# A helical minibinder against the sigma factor SigD

The target is SigD, an ECF RNA polymerase sigma factor from Planctomycetota; the sequence used may represent one domain of it. The site is largely helical and mixes hydrophobic surfaces with charged side chains and exposed backbone. Every structure and binding outcome described here is computed rather than measured.

Target sequence: MSAKSVDSSTPNVEPLESRRTLSVLWSQHHLMVLGYIRSVVIDFHMADDVLQETAAAVAEKFDDYDSSRPFLPWVLGVARNKILVALRKNSRDRCVFDEDLVSQLADTYSQLDIDNNEAQEALSECVSTLQRRARKLLELRYVRDLSANAIAQATGTTAGAAGVALHRIRKALKDCVQFKLGEAMHPGGDA

The binder has 63 residues and two helices. Starting sequence: MRRKQLENILDNAFEFLLESFFAMRRRRRRGDDGGGAALTEALRRVFSSWQALSKGAKKLAKQ

Backbone model:
């Protein structure tokens, strides 16, 4: 007798393959999902909670995911719902927060060109043009993961002054990167 | 209001981009990308998505 007339309802074969597929997709997308959450949810702990709730919801709903459609818009839709719940719970000014903007951001984040390294190249160039003091602050903060107090001690400043300097450096880098990306989109510089 | 919220969103997204940039450079210096193919792909998506946000910001600001 060959194995019973096993149909696709035999429980452990499809769930194992589905779980493996989910694991790969999540590993490939989770940082971008966190980026979307962090762009809207400022509080670090709240953003982390939203990511965890998104991960749980993705795992629970993955059997409902239509594999003929791209994963990214689907997973950002799940994240959007968790973001909105969190914003409504934790902001007395939630009617000031534009919930349509949160949804439109999900659509915008979904417009990927995965083979395009322009932003990474632009940031690398912008970082290379920074003066030595600015590069040192970035190294202490993002490579060595020092606390604000440790950065202040290492640089002979206060934690407040180090924070202000880092904020200014981040704004300058953002402006530099946006300029380089806008130059690629607006050749000649004139409107 | 919408424009101010968008500026804050772009700033927040950019800080995450910086974290990802330095995480990627730290990984390259250590040469440990053999077990991290999924992480490398995830970091690449962060850059692509931020570029999409930066490109689309004018449209979002008008509405």
């Amino acid at each position: 007798m060959s194995a019973k007339s096993v149909d696709s309802s035999t429980p452990n074969v499809e769930p194992l393959e589905s779980r493996r597929t989910l694991s790969v997709l999540w590993s490939q997308h989770h940082l971008m999902v966190l980026g979307y959450i962090r762009s809207v949810v400022i509080d670090f702990h709240m953003a982390d909670d939203v990511l965890q709730e998104t991960a749980a919801a993705v795992a629970e709903k993955f059997d409902d995911y239509d594999s003929s459609r791209p994963f990214l818009p689907w997973v950002l839709g799940v994240a959007r719902n968790k973001i909105l719940v969190a914003l409504r719970k934790n902001s007395r000014d939630r009617c000031v927060f534009d919930e349509d903007l949160v949804s439109q951001l999900a659509d915008t984040y979904s417009q990927l060109d995965i083979d395009n390294n322009e932003a990474q190249e632009a940031l690398s160039e912008c970082v290379s043009t920074l003066q030595r003091r600015a590069r040192k602050l970035l190294e202490l903060r993002y490579v060595r993961d020092l606390s604000a107090n440790a950065i202040a001690q290492a640089t002979g400043t206060t934690a407040g002054a180090a924070g202000v300097a880092l904020h200014r450096i981040r704004k300058a880098l953002k402006d530099c990167v946006q300029f380089k990306l806008g130059e690629a989109m607006h050749p000649g510089g004139d409107a | 209001m919408r424009r101010k919220q968008l500026e804050n969103i772009l700033d927040n997204a950019f800080e995450f981009l910086l974290e990802s940039f330095f995480a990627m450079r730290r990984r390259r210096r250590r040469g440990d990308d053999g077990g991290g193919a999924a992480l490398t792909e995830a970091l690449r998506r962060v850059f692509s998505s931020w570029q999409a946000l930066s490109k689309g910001a004018k449209k979002l600001a008008k509405q």

Each trial modifies the current lead, initially the starting design, and is compared with it. Edits carry forward only where stated. Residues belong to the binder unless identified as the target's.

## Contacts along the two helices

In trial 1, the predicted binding outcome for M1S with S49I is a large loss. Position 1 has no stable contact in either form, and I49 lies against target M32 and Y109 just as serine does. A branched side chain may fit poorly here, since A42 and L43 lose target L31, but neither edit is tested alone.

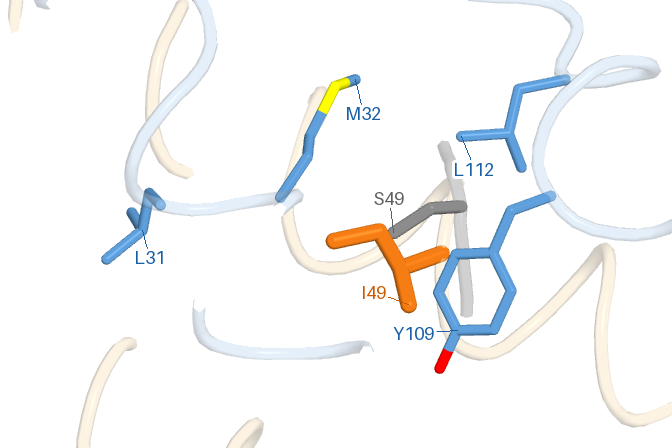
S49I beside target M32 and Y109, with the old side chain gray, the new one orange and target residues blue. The close-ups each come from a single predicted structure, whose polar contacts are dashed; the text follows the consensus of the predictions, so the two can differ.

Assuming the binder acquires N12F and E19Y in trial 2, the complex is expected to be far less stable. In the current lead, N12 hydrogen-bonds to the backbone of target S39, and E19 forms a salt bridge with target R38. Phenylalanine cannot supply that bond and tyrosine lacks the charge, although the variant cannot be placed reliably enough to assign new contacts.

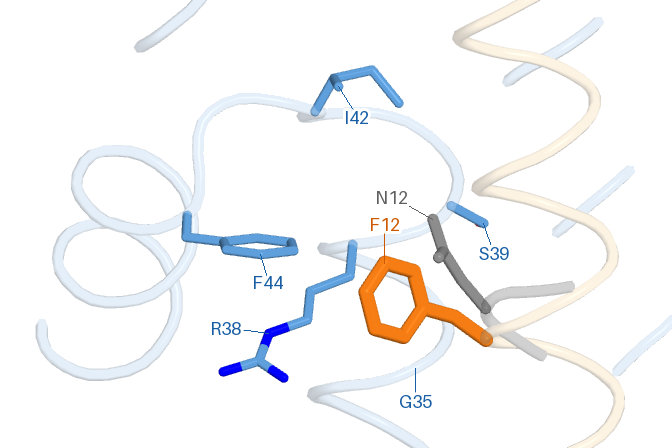
N12F near target R38, S39 and I42.

Engineered into the current lead in trial 3, R26A, L43Y and R44I roughly preserve predicted binding. A26 gives up a hydrogen bond to the backbone of target Y142. Y43 leaves target L31 for target A119, Q120 and L123, bonding to the alanine's backbone, while I44 meets target N116 in place of arginine's marginal contacts. Gains and losses may cancel, and the edits are not kept.

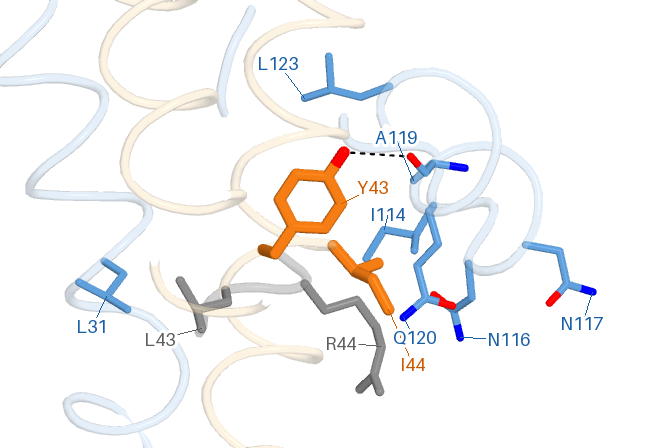
L43Y and R44I among target L31, N116, A119, Q120 and L123.

Once Q5F, E15Q and L53S are introduced in trial 4, the design becomes a much weaker predicted binder, with no dependable placement. The edits remove the amide that bonds to the backbone of target V96 and D98, the charge that pairs with target R141 and R170, and the leucine resting on target T108 and Y109. Any of these could matter.

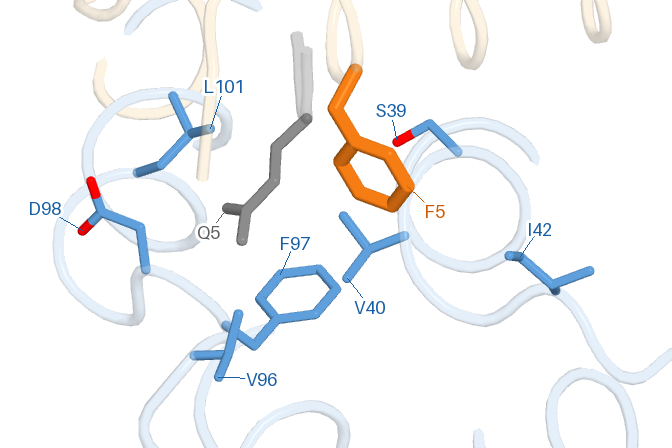
Q5F, overlaid on the earlier design's pose, near target V96, F97 and D98.

Trial 5, combining N8Q, F16Y and W50Y, gives a predicted affinity gain. The longer Q8 reaches target F97, whereas asparagine has no consistent partner. Y16 retains the ring contacts with target L31, L34, G35 and R38 and adds a hydrogen bond to the backbone of target L31, a plausible benefit of its hydroxyl. Y50 only grazes target V177 and Q178, which tryptophan covers. The credit cannot be divided, and all three edits enter the current lead.

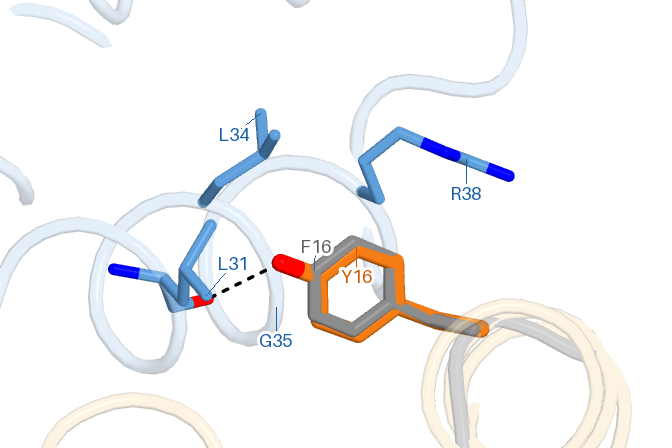
F16Y beside target L31, L34, G35 and R38.

## The binding face of helix 1 and its surroundings

For Q5I with N12F in trial 6, the computed outcome is a large loss, and the binding geometry is unresolved. Q5 and N12 bond to the backbone of target D98 and S39, respectively, which hydrophobic side chains cannot do. Together with trials 2 and 4, this suggests that the amides help to position helix 1.

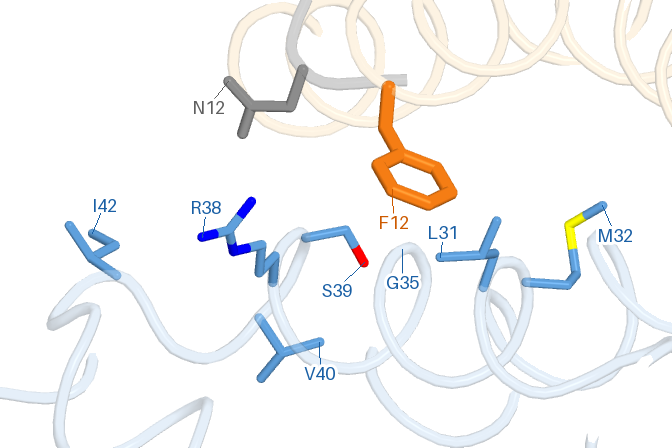
N12F with target G35, R38, S39 and V40.

With F14L, R29M and L60P in trial 7, the modelled complex is far less stable. Before editing, F14 sits among target L123, L173, K174 and V177, R29 skims target E139 and V143, and L60 touches target Q104. No reliable structure emerges afterwards. Leucine may fill the aromatic site poorly, and proline may disrupt the end of helix 2.

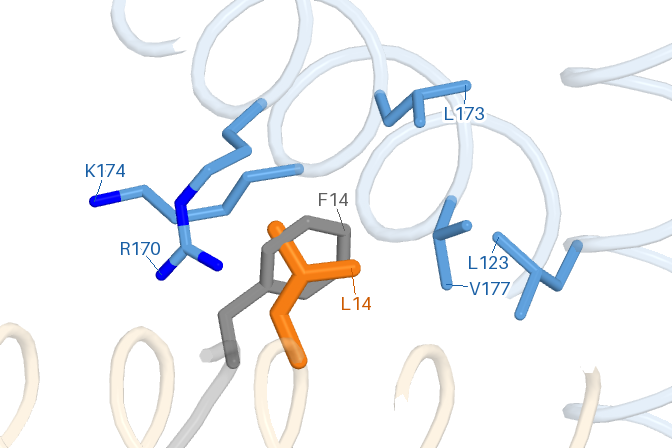
F14L among target L123, L173, K174 and V177.

In trial 8, E19D and F47Y tighten predicted binding, and both join the current lead. The shorter D19 stays against target Y142 but loses the salt bridge to target R38; Y47 keeps target Q120 but loses target A119. These local changes do not explain the gain. Helix 1 may settle more favorably, since L18 regains target L173 and both R25 and R29 now rest on target V143.

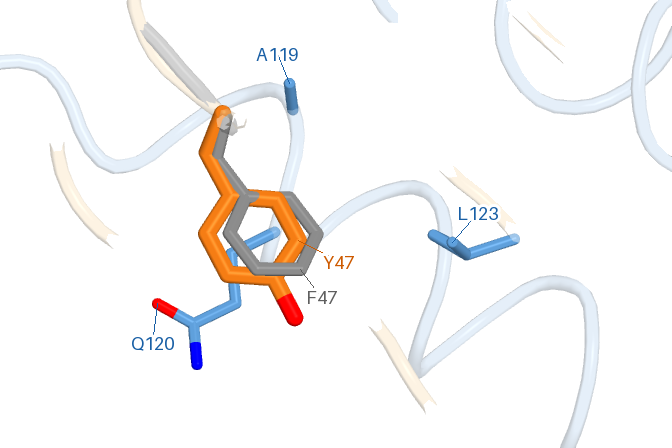
F47Y beside target A119, Q120 and L123.

After E15D, R26E and A52H in trial 9, the design is expected to bind much more weakly. D15 keeps target R141 and Y142 but exchanges its bridge to target R170 for one to target R38. E26 loses the backbone bond to target Y142, and H52 meets target T108 and Q111 rather than L112. D19 also approaches the like-charged target D145, so poorer charge pairing may contribute.

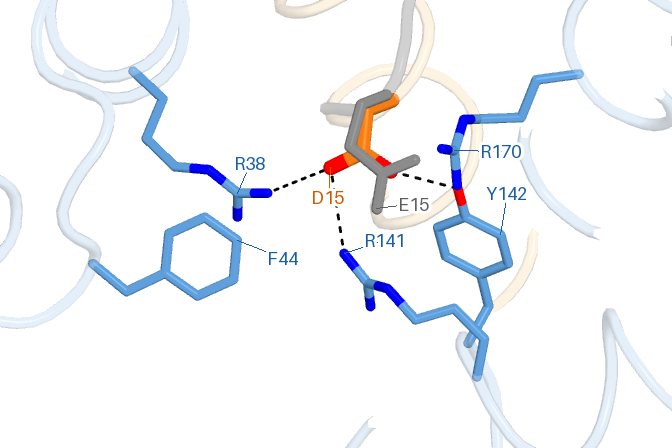
E15D among target R38, R141, Y142 and R170.

The trial 10 variant, R26E with L39F, shows a predicted affinity loss. F39 makes fuller contact with target L31 than leucine does, but E26 again lacks the bond to target Y142, and R25 and R29 leave target V143. Because trial 3 loses that bond without a net penalty, the acidic replacement may matter more than the missing bond, though accompanying edits blur the comparison.

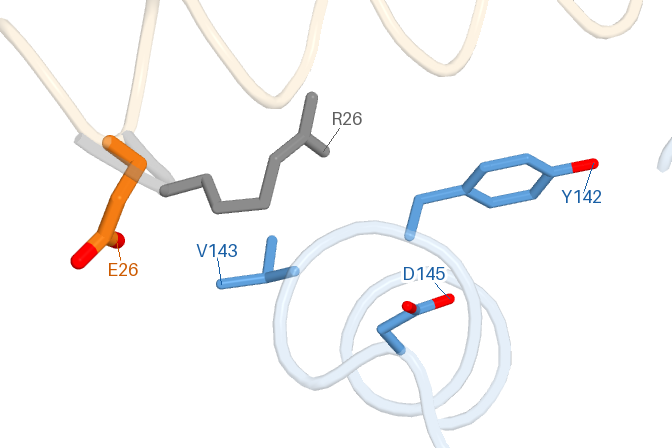
R26E near target Y142, V143 and D145.

The modelled result of N12T, F14E and S54N in trial 11 is a large loss, with no trustworthy arrangement of the complex. Glutamate would bring charge into the largely hydrophobic site around target L173 and V177, and threonine may be too short to bond to target S39. The effect of replacing S54, which touches target E183, is unknown.

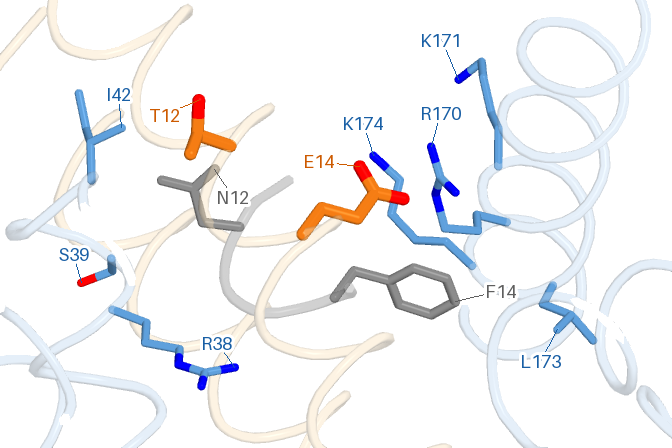
F14E and N12T with target S39, R170, L173 and K174.

## Helix 2 and the adjoining hydrophobic surfaces

If the binder takes on A13F, R45N and S48V in trial 12, the complex is predicted to be much less stable. F13 reaches target G35, S39 and Y109, where alanine makes little contact. N45 retains only a backbone bond to target Q28 in place of arginine's spread across target Q28, H29, M32 and I114, and V48 cannot reproduce serine's bond to the backbone of target D113. Added hydrophobic contact apparently fails to compensate.

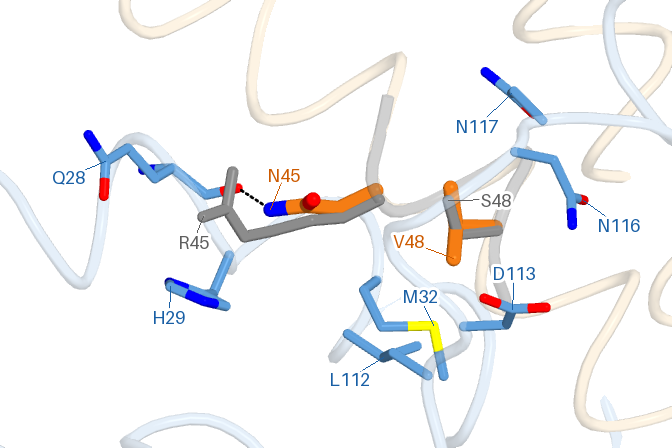
S48V and R45N with target Q28, H29, L112 and D113.

Introduced together in trial 13, F21Y, E41Y and L53V greatly loosen computed binding. Y21 keeps phenylalanine's contacts with target L123, S124 and V127, Y41 loses a faint contact with target Q28, and V53 settles on target S39 and Y109 where leucine is only loosely engaged. Y16, L18 and D19 each lose a contact, suggesting that helix 1 is disturbed.

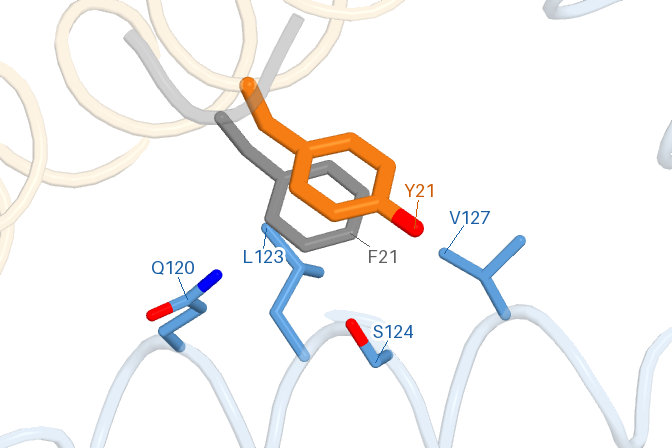
F21Y beside target L123, S124 and V127.

Once R45K, Y47F and S49A are made in trial 14, the design becomes a weaker predicted binder. Lysine preserves much of arginine's packing but loses its hydrogen bond to target H29. F47 regains target A119, and A49 adds target M32 alongside Y109. The missing bond, also absent in trial 12, is a plausible cause, as is the reversal at position 47.

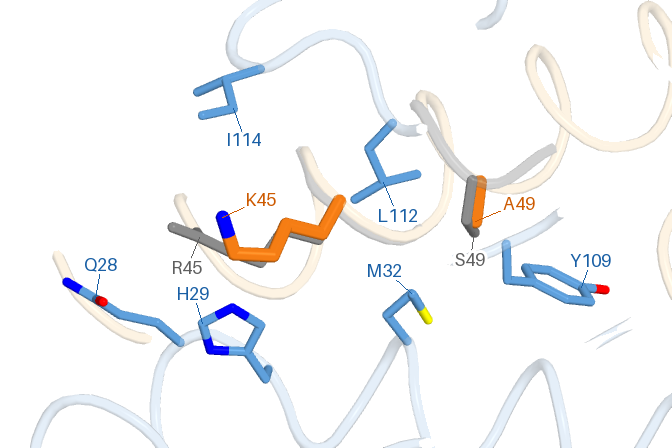
R45K and S49A with target H29, M32 and Y109.

## The margins of the interface

Trial 15, pairing S20L with G36A, brings a loss in predicted affinity. Neither position engages the target consistently before or after, so direct contacts offer no explanation. The effect may be indirect, as Y16 loses packing against target L31 and L18 loses target L123.

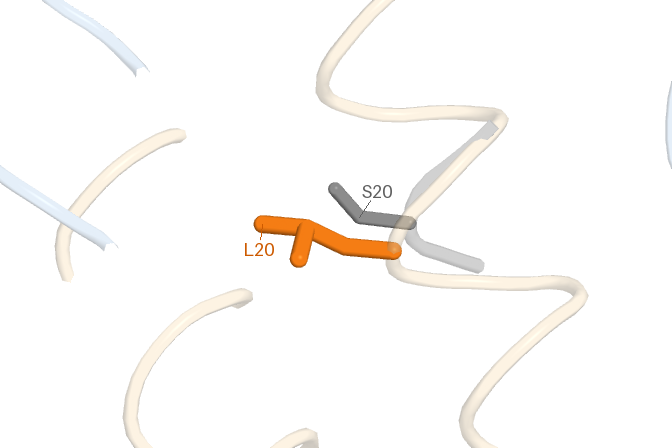
S20L, with no target residue close enough to be drawn.

For E15Q, F21W and L43D in trial 16, the expected binding outcome is a loss. Neutral Q15 forfeits the bridges to target R141 and R170, W21 keeps target L123 and V127 but not S124, and D43 scarcely reaches target L31, a hydrophobic partner better suited to leucine. Both charge pairing and packing may suffer.

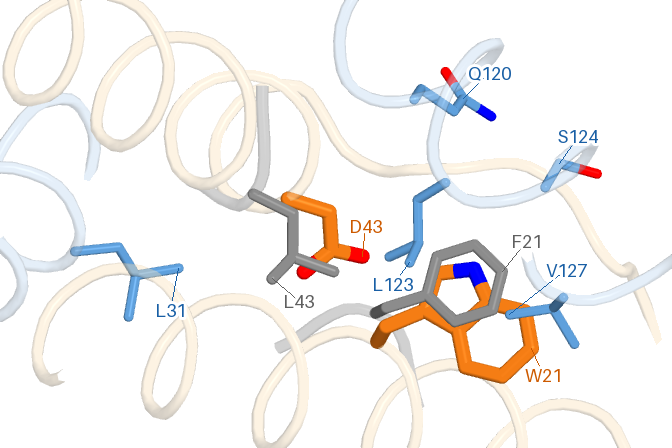
F21W and L43D with target L31, L123, S124 and V127.

Given L6F and K55Y in trial 17, the modelled complex is less stable. F6 trades a marginal contact with target L101 for packing against target L105, and Y55 moves from target E183 to M185. Q51, A52 and S54 lose their contacts with target L181, L112 and E183, respectively, so the new rings may come at the cost of how helix 2 sits.

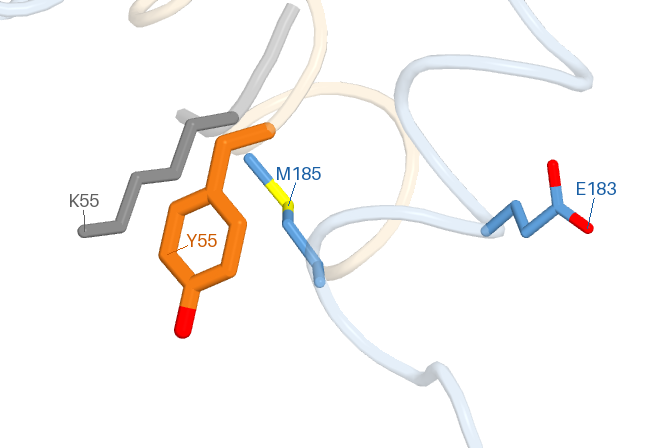
K55Y near target E183 and M185.

## The interface as a whole

The best design is that of trial 8, carrying N8Q, F16Y, E19D, F47Y and W50Y. It is predicted to bind far better than the starting design, and its interface is modelled with confidence.

Final sequence: MRRKQLEQILDNAFEYLLDSFFAMRRRRRRGDDGGGAALTEALRRVYSSYQALSKGAKKLAKQ

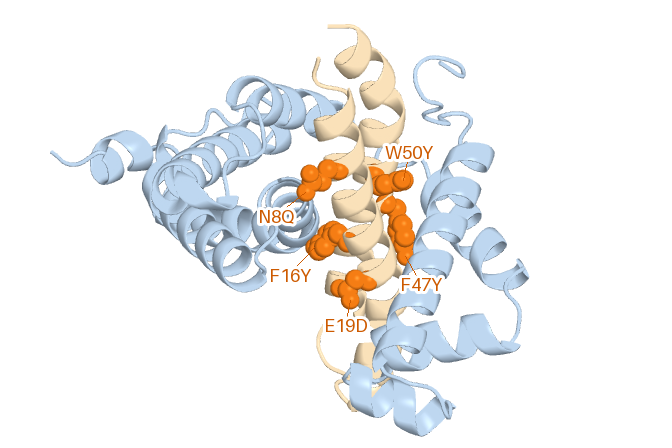
The whole final complex, with the target pale blue, the binder pale orange and side chains that differ from the start as orange spheres.

The predictions favor a hydrophobic face on helix 1, where F14, L17, L18, F21 and F22 cover the surface around target L123, Y142 and L173. Polar side chains flank it: amides at positions 5 and 12 for the target backbone, glutamate at 15 for target R141 and R170, and tyrosine at 16 to both pack and bond at target L31. On helix 2, they favor arginine at 45 for target H29 and small serines at 48 and 49. Q8, Y16 and Y50 are supported as one group and D19 and Y47 as another, since no trial isolates a single edit.

The predictions disfavor variants with hydrophobic replacements for the backbone-binding amides, a shorter or neutral residue at 15, acids at 14, 26 or 43, or proline at 60. An added contact is not enough in itself: several variants gain aromatic packing or restore the salt bridge from position 19 to target R38, yet are predicted to bind more weakly. The favored changes are conservative ones that keep the hydrophobic face and backbone hydrogen bonds in place.